Client: What are the two sequences?

Consultant: The target is a YHS domain-containing protein from Pseudomonadota: MPKARLLITTVMLLLFTLGNTWAAERINTLEKQGLFSYQPNGIAIRGYDTVAYFTQGKPLEGKKQFVTEWQGATWRFASQEHLDLFKSEPEKYAPQYGGYCAYGVAQSNLVKIEPDQWTIYDDKLYLNYNAKLNEEWKQDIPGFIKTGDELFESLLKTQ

The starting design is an 86-residue minibinder: DLEEELEEIAEEIERLMEKIDKGGDDLEEALSEEEQEKFEEYLEDDDEAERKERMRKFKNMSEEEKKEATEELIDIVKKRKRRKAQ

A model of the two together, with the target as the first chain:
């Protein structure tokens, strides 16, 4: 009987480990799938051109003919010029925290963003879930960044 | 205690979604102000236009799709609560 109880316990631990440990995608590709849910679809940042935040100061949709693969996701850009800029300096033009909500990361969550809820701070792009959280994040940018920087890598391993 | 709280939340979400389904076209007619605030908390979303469009889509779903959408929201809220309890 002890061996049978050990085998059952071992199987339950294995099933528990498989069911409770997930690796999140490093790059946010969350997009609407259901009425309430967002699921990864492989397209970075809801298909928006992240270079445009720096060069034009606004959210701009990318086009499917100007794409590159980076960090396991497909990135889209509005022009060949923006695509070339991203390819030369991807870490400069990619949003922090893989493009997950910056407020959310500081709260231990990897969640979707709205492309028009953005802030460039110290030459780095941060995206947020909605207008309310973007404004709250702006109330203590250094504090949220300190916390987000501490949490992000571990969040990727536990989602 | 946590699992009891999650069950109560699930039941509350089911009640809110049923009221939305059976109420008028306007969220303000279907839910009291307190219920609207609670619903917004569960969504973690205060974009009124998106909420209205989401509820319009919900009301036009089949009964099976409405059940699935309700369960979807319940699962999202439960997962969030478990993470915050850690």
């Amino acid at each position: 009987m002890p061996k049978a109880r050990l085998l059952i316990t071992t199987v339950m631990l294995l099933l528990f480990t498989l069911g409770n440990t997930w690796a999140a995608e490093r790059i946010n590709t969350l997009e609407k799938q259901g009425l309430f849910s967002y699921q990864p679809n492989g397209i970075a940042i809801r298909g928006y051109d992240t270079v445009a935040y720096f060069t034009q100061g606004k959210p701009l949709e990318g086009k499917k003919q100007f794409v590159t693969e980076w960090q396991g996701a497909t990135w889209r850009f509005a022009s060949q010029e923006h695509l070339d800029l991203f390819k030369s300096e991807p870490e400069k033009y990619a949003p922090q925290y893989g493009g997950y909500c910056a407020y959310g990361v500081a709260q231990s969550n990897l969640v979707k963003i709205e492309p028009d809820q953005w802030t460039i701070y110290d030459d780095k792009l941060y995206l947020n879930y909605n207008a309310k959280l973007n404004e709250e994040w702006k109330q203590d940018i250094p504090g949220f960044i300190k916390t987000g920087d501490e949490l992000f890598e571990s969040l990727l391993k536990t989602q | 205690d946590l699992e009891e709280e999650l069950e109560e939340i699930a039941e509350e979400i089911e009640r809110l979604m049923e009221k939305i389904d059976k109420g008028g076209d306007d969220l303000e007619e279907a839910l009291s102000e307190e219920e609207q605030e609670k619903f917004e908390e569960y969504l973690e979303d205060d974009d009124e236009a998106e909420r209205k469009e989401r509820m319009r889509k919900f009301k036009n779903m089949s009964e099976e799709e409405k059940k699935e959408a309700t369960e979807e929201l319940i699962d999202i809220v439960k997962k969030r609560k478990r993470r915050k309890a850690q």

Client: Where do they meet?

Consultant: Mainly at the target's Gly34–Ser37 loop, where binder side chains surround Leu35 and Phe36. Other contacts reach the target's Lys32, Asn109 and Lys132. All structures and binding effects here are computed, not measured. Each step makes replacements in the reference, the best binder so far.

Client: First come glutamate 44 to lysine and phenylalanine 58 to methionine. Glu44 grazes target Tyr129 and Asn130; Phe58 packs against target Leu35. Is the variant stronger?

Consultant: No, it is predicted to be weaker, with no reliable placement on the target. The charge reversal or the lost ring could be responsible.

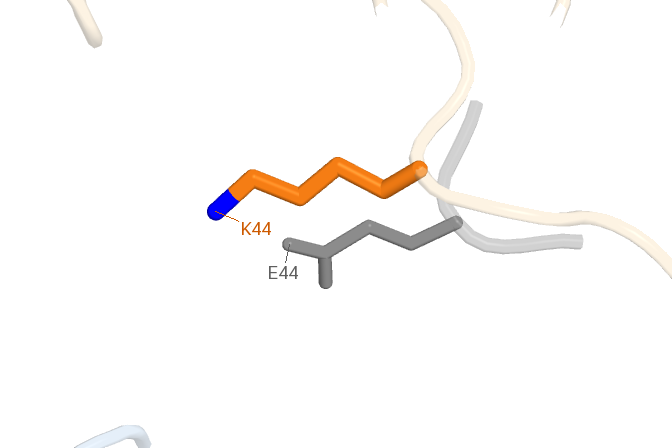
Glutamate 44 to lysine, with the old side chain gray and the new orange; target residues, blue elsewhere, are too distant to appear. The close-ups each come from a single predicted structure, whose polar contacts are dashed; the text goes by what most predictions agree on, which may be fewer bonds.

Client: Next are leucine 43 to methionine, aspartate 46 to leucine, glutamate 72 to arginine and leucine 73 to valine. Both leucines touch target Phe36, Asp46 touches target Lys132, and Glu72 hydrogen-bonds to the target's Leu35–Ser37 backbone and Ser37 side chain. Help or hurt?

Consultant: They hurt predicted binding badly, leaving no credible pose. Backbone NH groups need an acceptor, which glutamate supplies and arginine's side chain cannot, so that is one suspect.

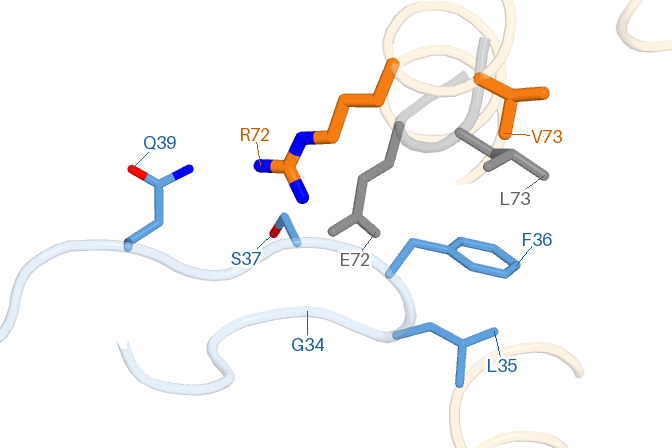
Glutamate 72 to arginine and leucine 73 to valine, overlaid beside target Gly34–Ser37 and Gln39.

Client: What is the impact of leucine 43 to methionine, glutamate 44 to asparagine, leucine 73 to isoleucine and arginine 83 to tryptophan? The leucines flank target Phe36, Glu44 is marginal, and Arg83 hydrogen-bonds to target Asn109.

Consultant: Strongly negative, most likely. The predicted arrangement is uncertain; reshaped packing around Phe36 or loss of the arginine's bond might explain it.

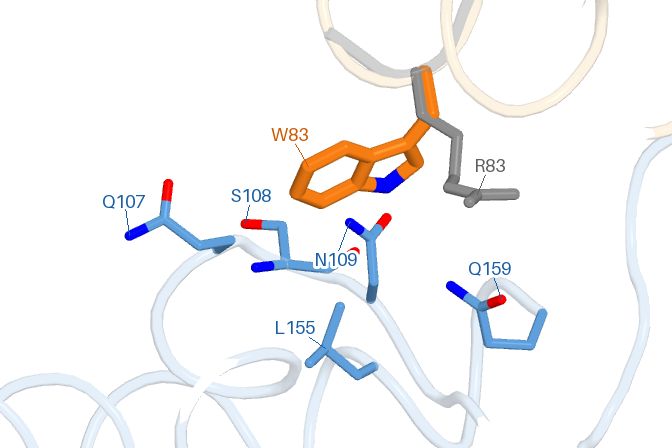
Arginine 83 to tryptophan, overlaid near target Gln107, Ser108, Asn109, Leu155 and Gln159.

Client: Are phenylalanine 58 to isoleucine and glutamate 72 to glutamine tolerated? The originals touch target Leu35 and grip its loop, respectively.

Consultant: No, predicted affinity falls, and no dependable pose emerges. Glutamine keeps glutamate's shape without its charge, perhaps weakening the grip, but the ring is lost too.

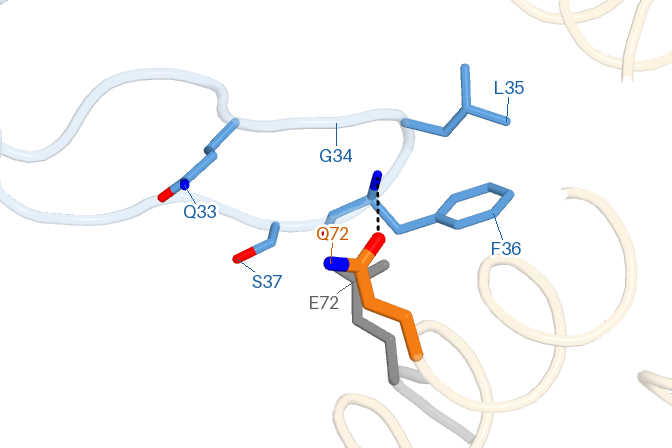
Glutamate 72 to glutamine beside target Gln33–Ser37.

Client: Do lysine 57 to glutamine and alanine 69 to isoleucine make a stronger binder? Lys57 brushes target Leu35, and Ala69 rests against it.

Consultant: No, weaker by prediction, with the docking unresolved. A branched isoleucine may crowd a spot that suits alanine.

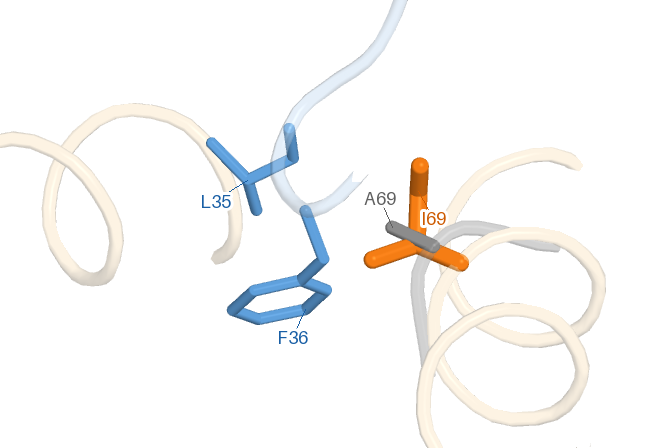
Alanine 69 to isoleucine near target Leu35 and Phe36.

Client: Do arginine 54 to lysine and glutamate 71 to glutamine help or hurt? Arg54 lies against target Leu35 and Phe36, hydrogen-bonding to the Leu35 backbone. Glu71 has no steady contact.

Consultant: They help greatly in the prediction, and this becomes the reference. Lys54 keeps the packing without the hydrogen bond; Gln71 stays off the target. Binder Asp45 now meets target Tyr129 and Leu133, and its backbone bonds to Asn130. Binder Glu50 gives up a salt bridge with target Lys32 but escapes the like-charged Glu114. The slimmer lysine may allow this resettling, though neither replacement is isolated.

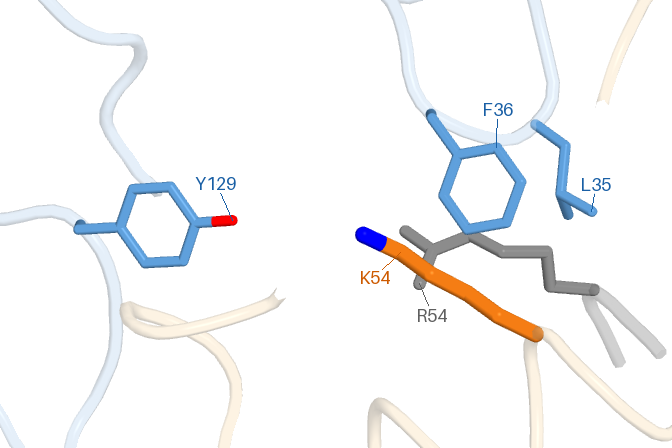
Arginine 54 to lysine with target Leu35, Phe36 and Tyr129.

Client: What about leucine 43 to glutamate, glutamate 44 to histidine, glutamate 50 to aspartate and phenylalanine 58 to leucine? In order, the originals touch target Phe36, skim Asn109, hydrogen-bond to Asn130 and touch Leu35.

Consultant: The expected impact is strongly negative. Glu43 and Leu58 keep their partners, His44's backbone bonds to target Tyr129, and Asp50 pairs with target Lys32. But binder Asp45 loses its contacts, which may matter more, and a charge beside Phe36 is probably costly.

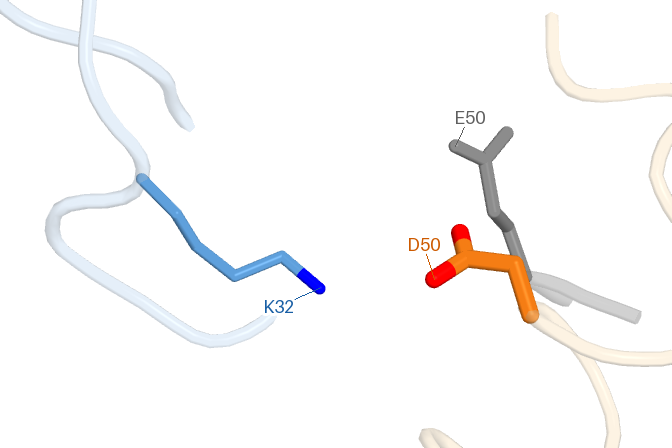
Glutamate 50 to aspartate, overlaid near target Lys32.

Client: Are lysine 54 to arginine and methionine 55 to phenylalanine tolerated? Lys54 covers target Leu35 and Phe36; Met55 now lacks a steady contact.

Consultant: No, much predicted affinity is lost. Arg54 regains its backbone bond but sits near the positive target Lys32, while Phe55 finds no lasting partner. The pose shifts, breaking binder Asp45's bond to target Asn130 and Asp46's to Tyr129. That supports lysine at 54, though Phe55 may share the blame.

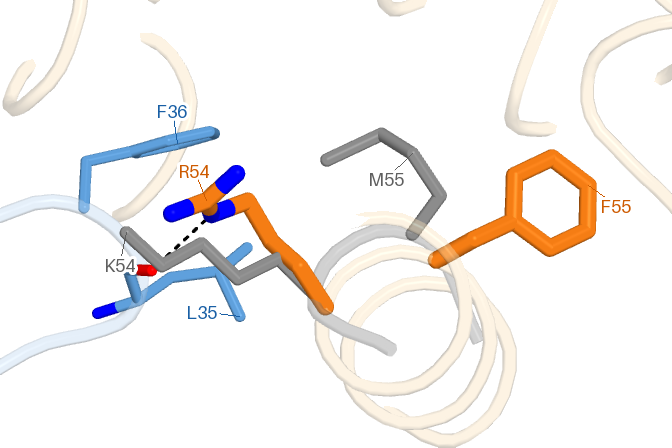
Lysine 54 to arginine and methionine 55 to phenylalanine, overlaid near target Leu35 and Phe36.

Client: Is the binder stronger with glutamate 44 to proline and arginine 51 to isoleucine? Glu44 skims target Asn109, and Arg51 has no steady partner.

Consultant: Yes, it is modelled as stronger and becomes the reference. The backbones of binder Pro44 and Asp46 now hydrogen-bond to target Lys132. Proline may stiffen the loop in a useful shape, although Ile51, still without contact, could contribute indirectly.

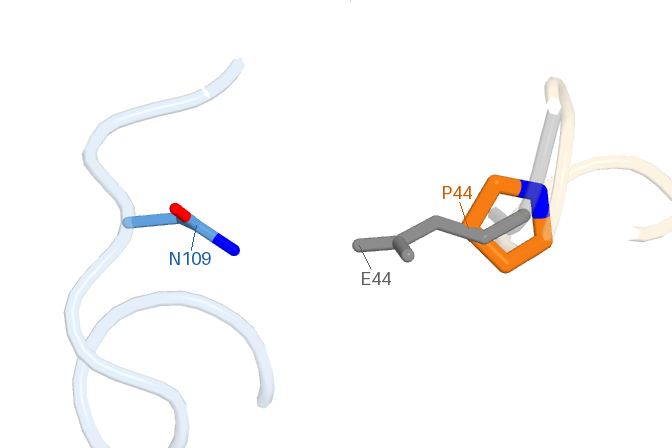
Glutamate 44 to proline near target Asn109.

Client: Do glutamate 50 to aspartate and lysine 79 to glutamate help or hurt? Glu50 bonds to and packs against target Asn130; Lys79 grazes target Gln159.

Consultant: They hurt computed binding considerably. Asp50 keeps the bond but not the packing, and Glu79 loses touch. Binder Asp46 and Arg83 lose their bonds to target Lys132 and Asn109, and binder Lys57 nears target Lys32. The shorter acid may pull the interface out of register.

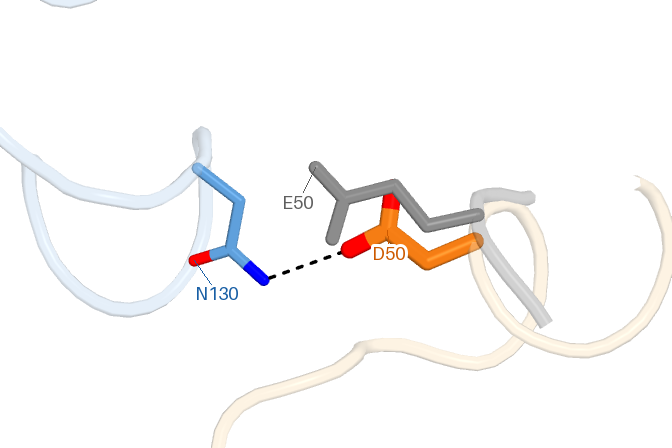
Glutamate 50 to aspartate, overlaid beside target Asn130.

Client: How would you describe phenylalanine 58 to leucine with glutamate 72 to arginine? Phe58 still touches target Leu35, and Glu72 holds that loop.

Consultant: Very negative, the predictions suggest, with no trustworthy pose. Losing the loop's hydrogen-bond acceptor is again a plausible cause.

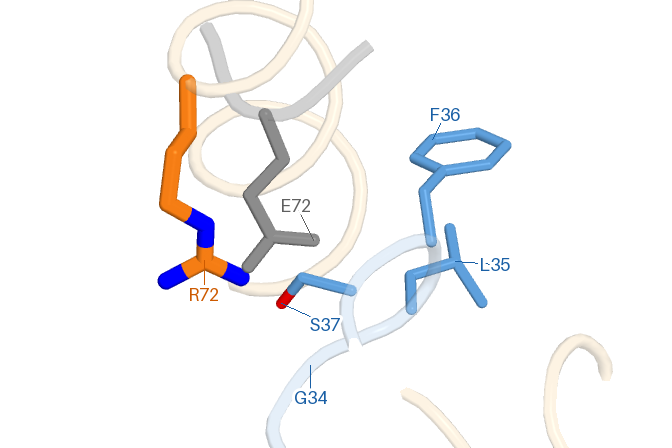
Glutamate 72 to arginine, overlaid beside target Gly34–Ser37.

Client: Take aspartate 46 to asparagine, aspartate 47 to glutamate, glutamate 50 to isoleucine and isoleucine 76 to valine. On the target, Asp46 bonds to Tyr129 and Lys132, Asp47 brushes Asn130 and Lys132, Glu50 bonds to Asn130, and Ile76 touches Phe36. Are they tolerated?

Consultant: No, expected affinity drops sharply and the binder has no clear position. Isoleucine cannot make Glu50's hydrogen bond, though any of these might contribute.

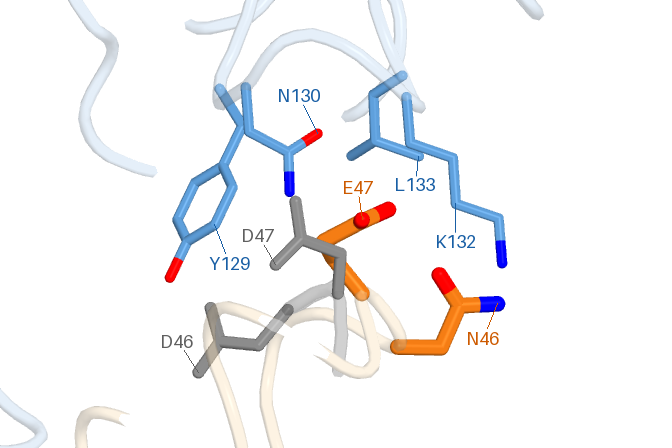
Aspartate 46 to asparagine and aspartate 47 to glutamate near target Tyr129, Asn130, Lys132 and Leu133.

Client: Do aspartate 1 to serine, glutamate 40 to lysine, lysine 52 to glutamate and asparagine 60 to lysine strengthen binding? None of the originals steadily touches the target.

Consultant: No, predicted binding is about equivalent, so the reference stays. The new residues also remain off the target, which probably explains it, although binder Arg83 gains contact with target Gln159.

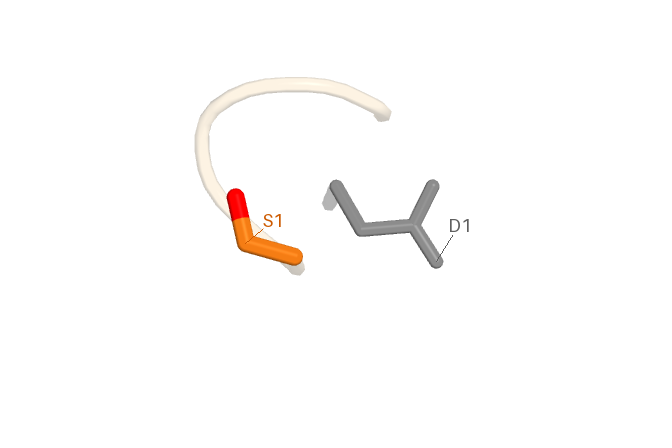
Aspartate 1 to serine, with no target residue close enough to draw.

Client: Then aspartate 25 to glutamate, glutamate 50 to aspartate, arginine 56 to histidine and isoleucine 76 to leucine. Only Glu50 and Ile76 make steady contacts, with target Asn130 and Phe36. Help or hurt?

Consultant: They hurt in the prediction. Asp50 again bonds without packing, Leu76 hardly reaches Phe36, and the binder loop's backbone bonds to target Lys132 disappear. Both patches seem to loosen.

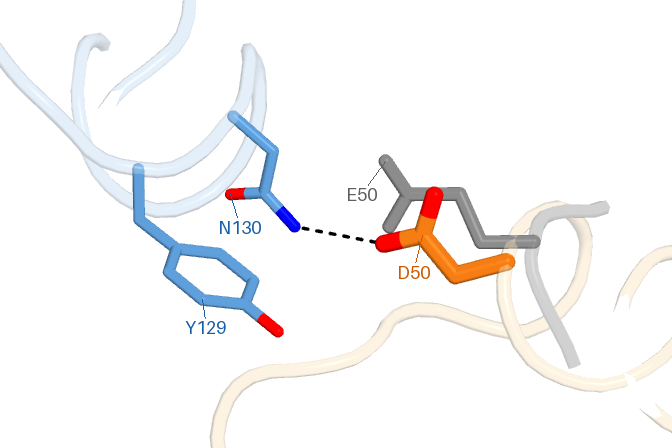
Glutamate 50 to aspartate near target Tyr129 and Asn130.

Client: What is the impact of lysine 57 to arginine and glutamate 72 to tyrosine? Lys57 now packs against target Leu35, whose loop Glu72 grips.

Consultant: Most likely a large loss in predicted binding. Tyr72 touches target Phe36 and Ser37 without hydrogen bonds, and Arg57 keeps Leu35 but approaches the like-charged Lys32. Ring packing seems a poor substitute for the carboxylate.

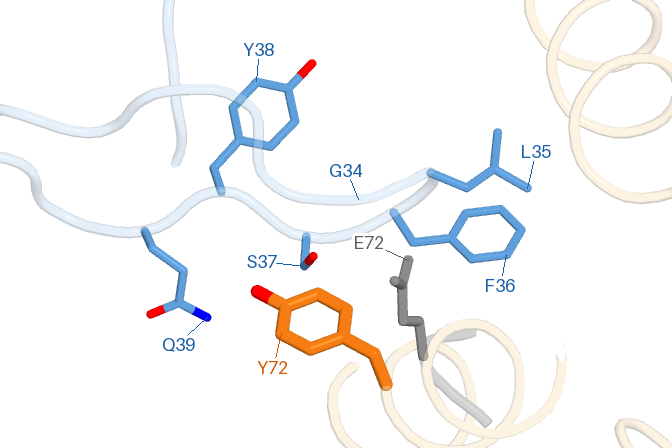
Glutamate 72 to tyrosine beside target Gly34–Gln39.

Client: Are alanine 69 to serine and glutamate 72 to isoleucine tolerated? Ala69 touches target Leu35 and Phe36, beside Glu72's hydrogen bonds.

Consultant: No, modelled affinity falls steeply. Ser69 retains only Phe36, and Ile72 merely touches target Ser37. The loop's backbone is probably left wanting a partner.

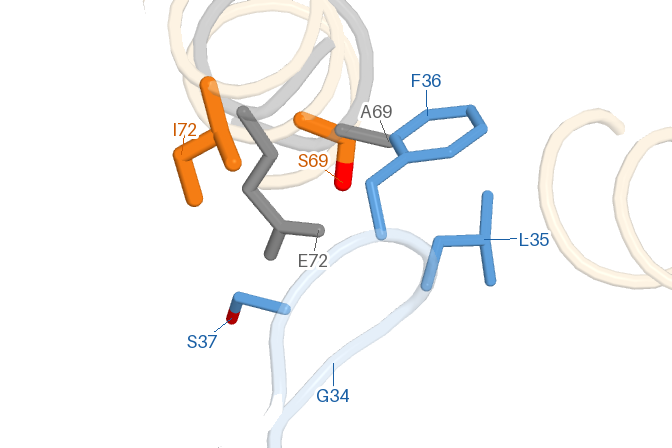
Glutamate 72 to isoleucine and alanine 69 to serine beside target Gly34–Ser37.

Client: Is the binder stronger with aspartate 1 to serine, glutamate 35 to aspartate, aspartate 45 to glutamate and lysine 78 to glutamine? Only Asp45 has steady contacts: target Tyr129, Leu133 and, through its own backbone, Asn130.

Consultant: Yes, it is predicted to be stronger and becomes the reference. Glu45 keeps the same partners and the others have none, so the contacts do not explain the gain.

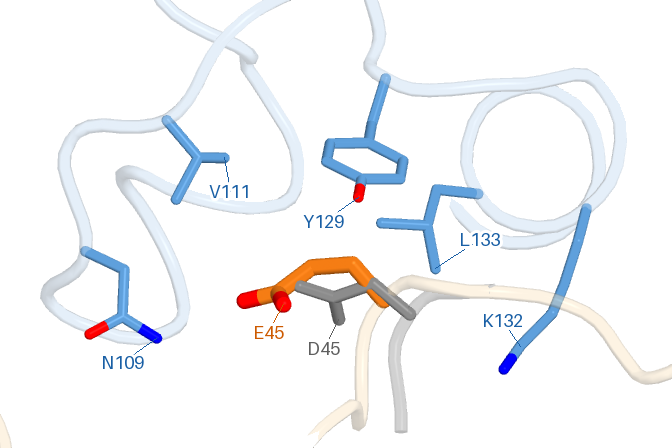
Aspartate 45 to glutamate with target Asn109, Val111, Tyr129, Lys132 and Leu133.

Client: Which design is best overall?

Consultant: That one, with a confidently modelled interface and far better predicted binding than the start. It carries Ser1, Asp35, Pro44, Glu45, Ile51, Lys54, Gln71 and Gln78: SLEEELEEIAEEIERLMEKIDKGGDDLEEALSEEDQEKFEEYLPEDDEAEIKEKMRKFKNMSEEEKKEATQELIDIVQKRKRRKAQ

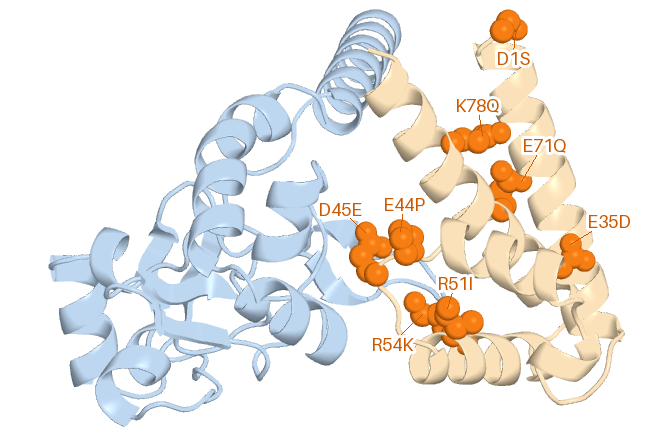
The final complex, target pale blue and binder pale orange, with side chains that differ from the start as orange spheres.

Client: So what does this target want?

Consultant: The predictions favor a glutamate at binder position 72 to hydrogen-bond with the target's Leu35–Ser37 backbone. They favor a nonpolar surround for target Leu35 and Phe36, built from binder Met17, Leu43, Phe58, Met61, a small Ala69, Leu73 and Ile76, plus lysines at 54 and 57.

At the target's Tyr129–Leu133 patch, they favor a binder loop with Pro44, Glu45 and Asp46 offering backbone hydrogen bonds, and a full-length Glu50 against target Asn130. Binder Arg83 adds bonds to target Ser108 and Asn109.

They disfavor replacing binder Glu72 or Phe58, shortening Glu50, and bringing positive charge toward target Lys32. Since replacements always come in groups, these preferences are inferences from recurring patterns.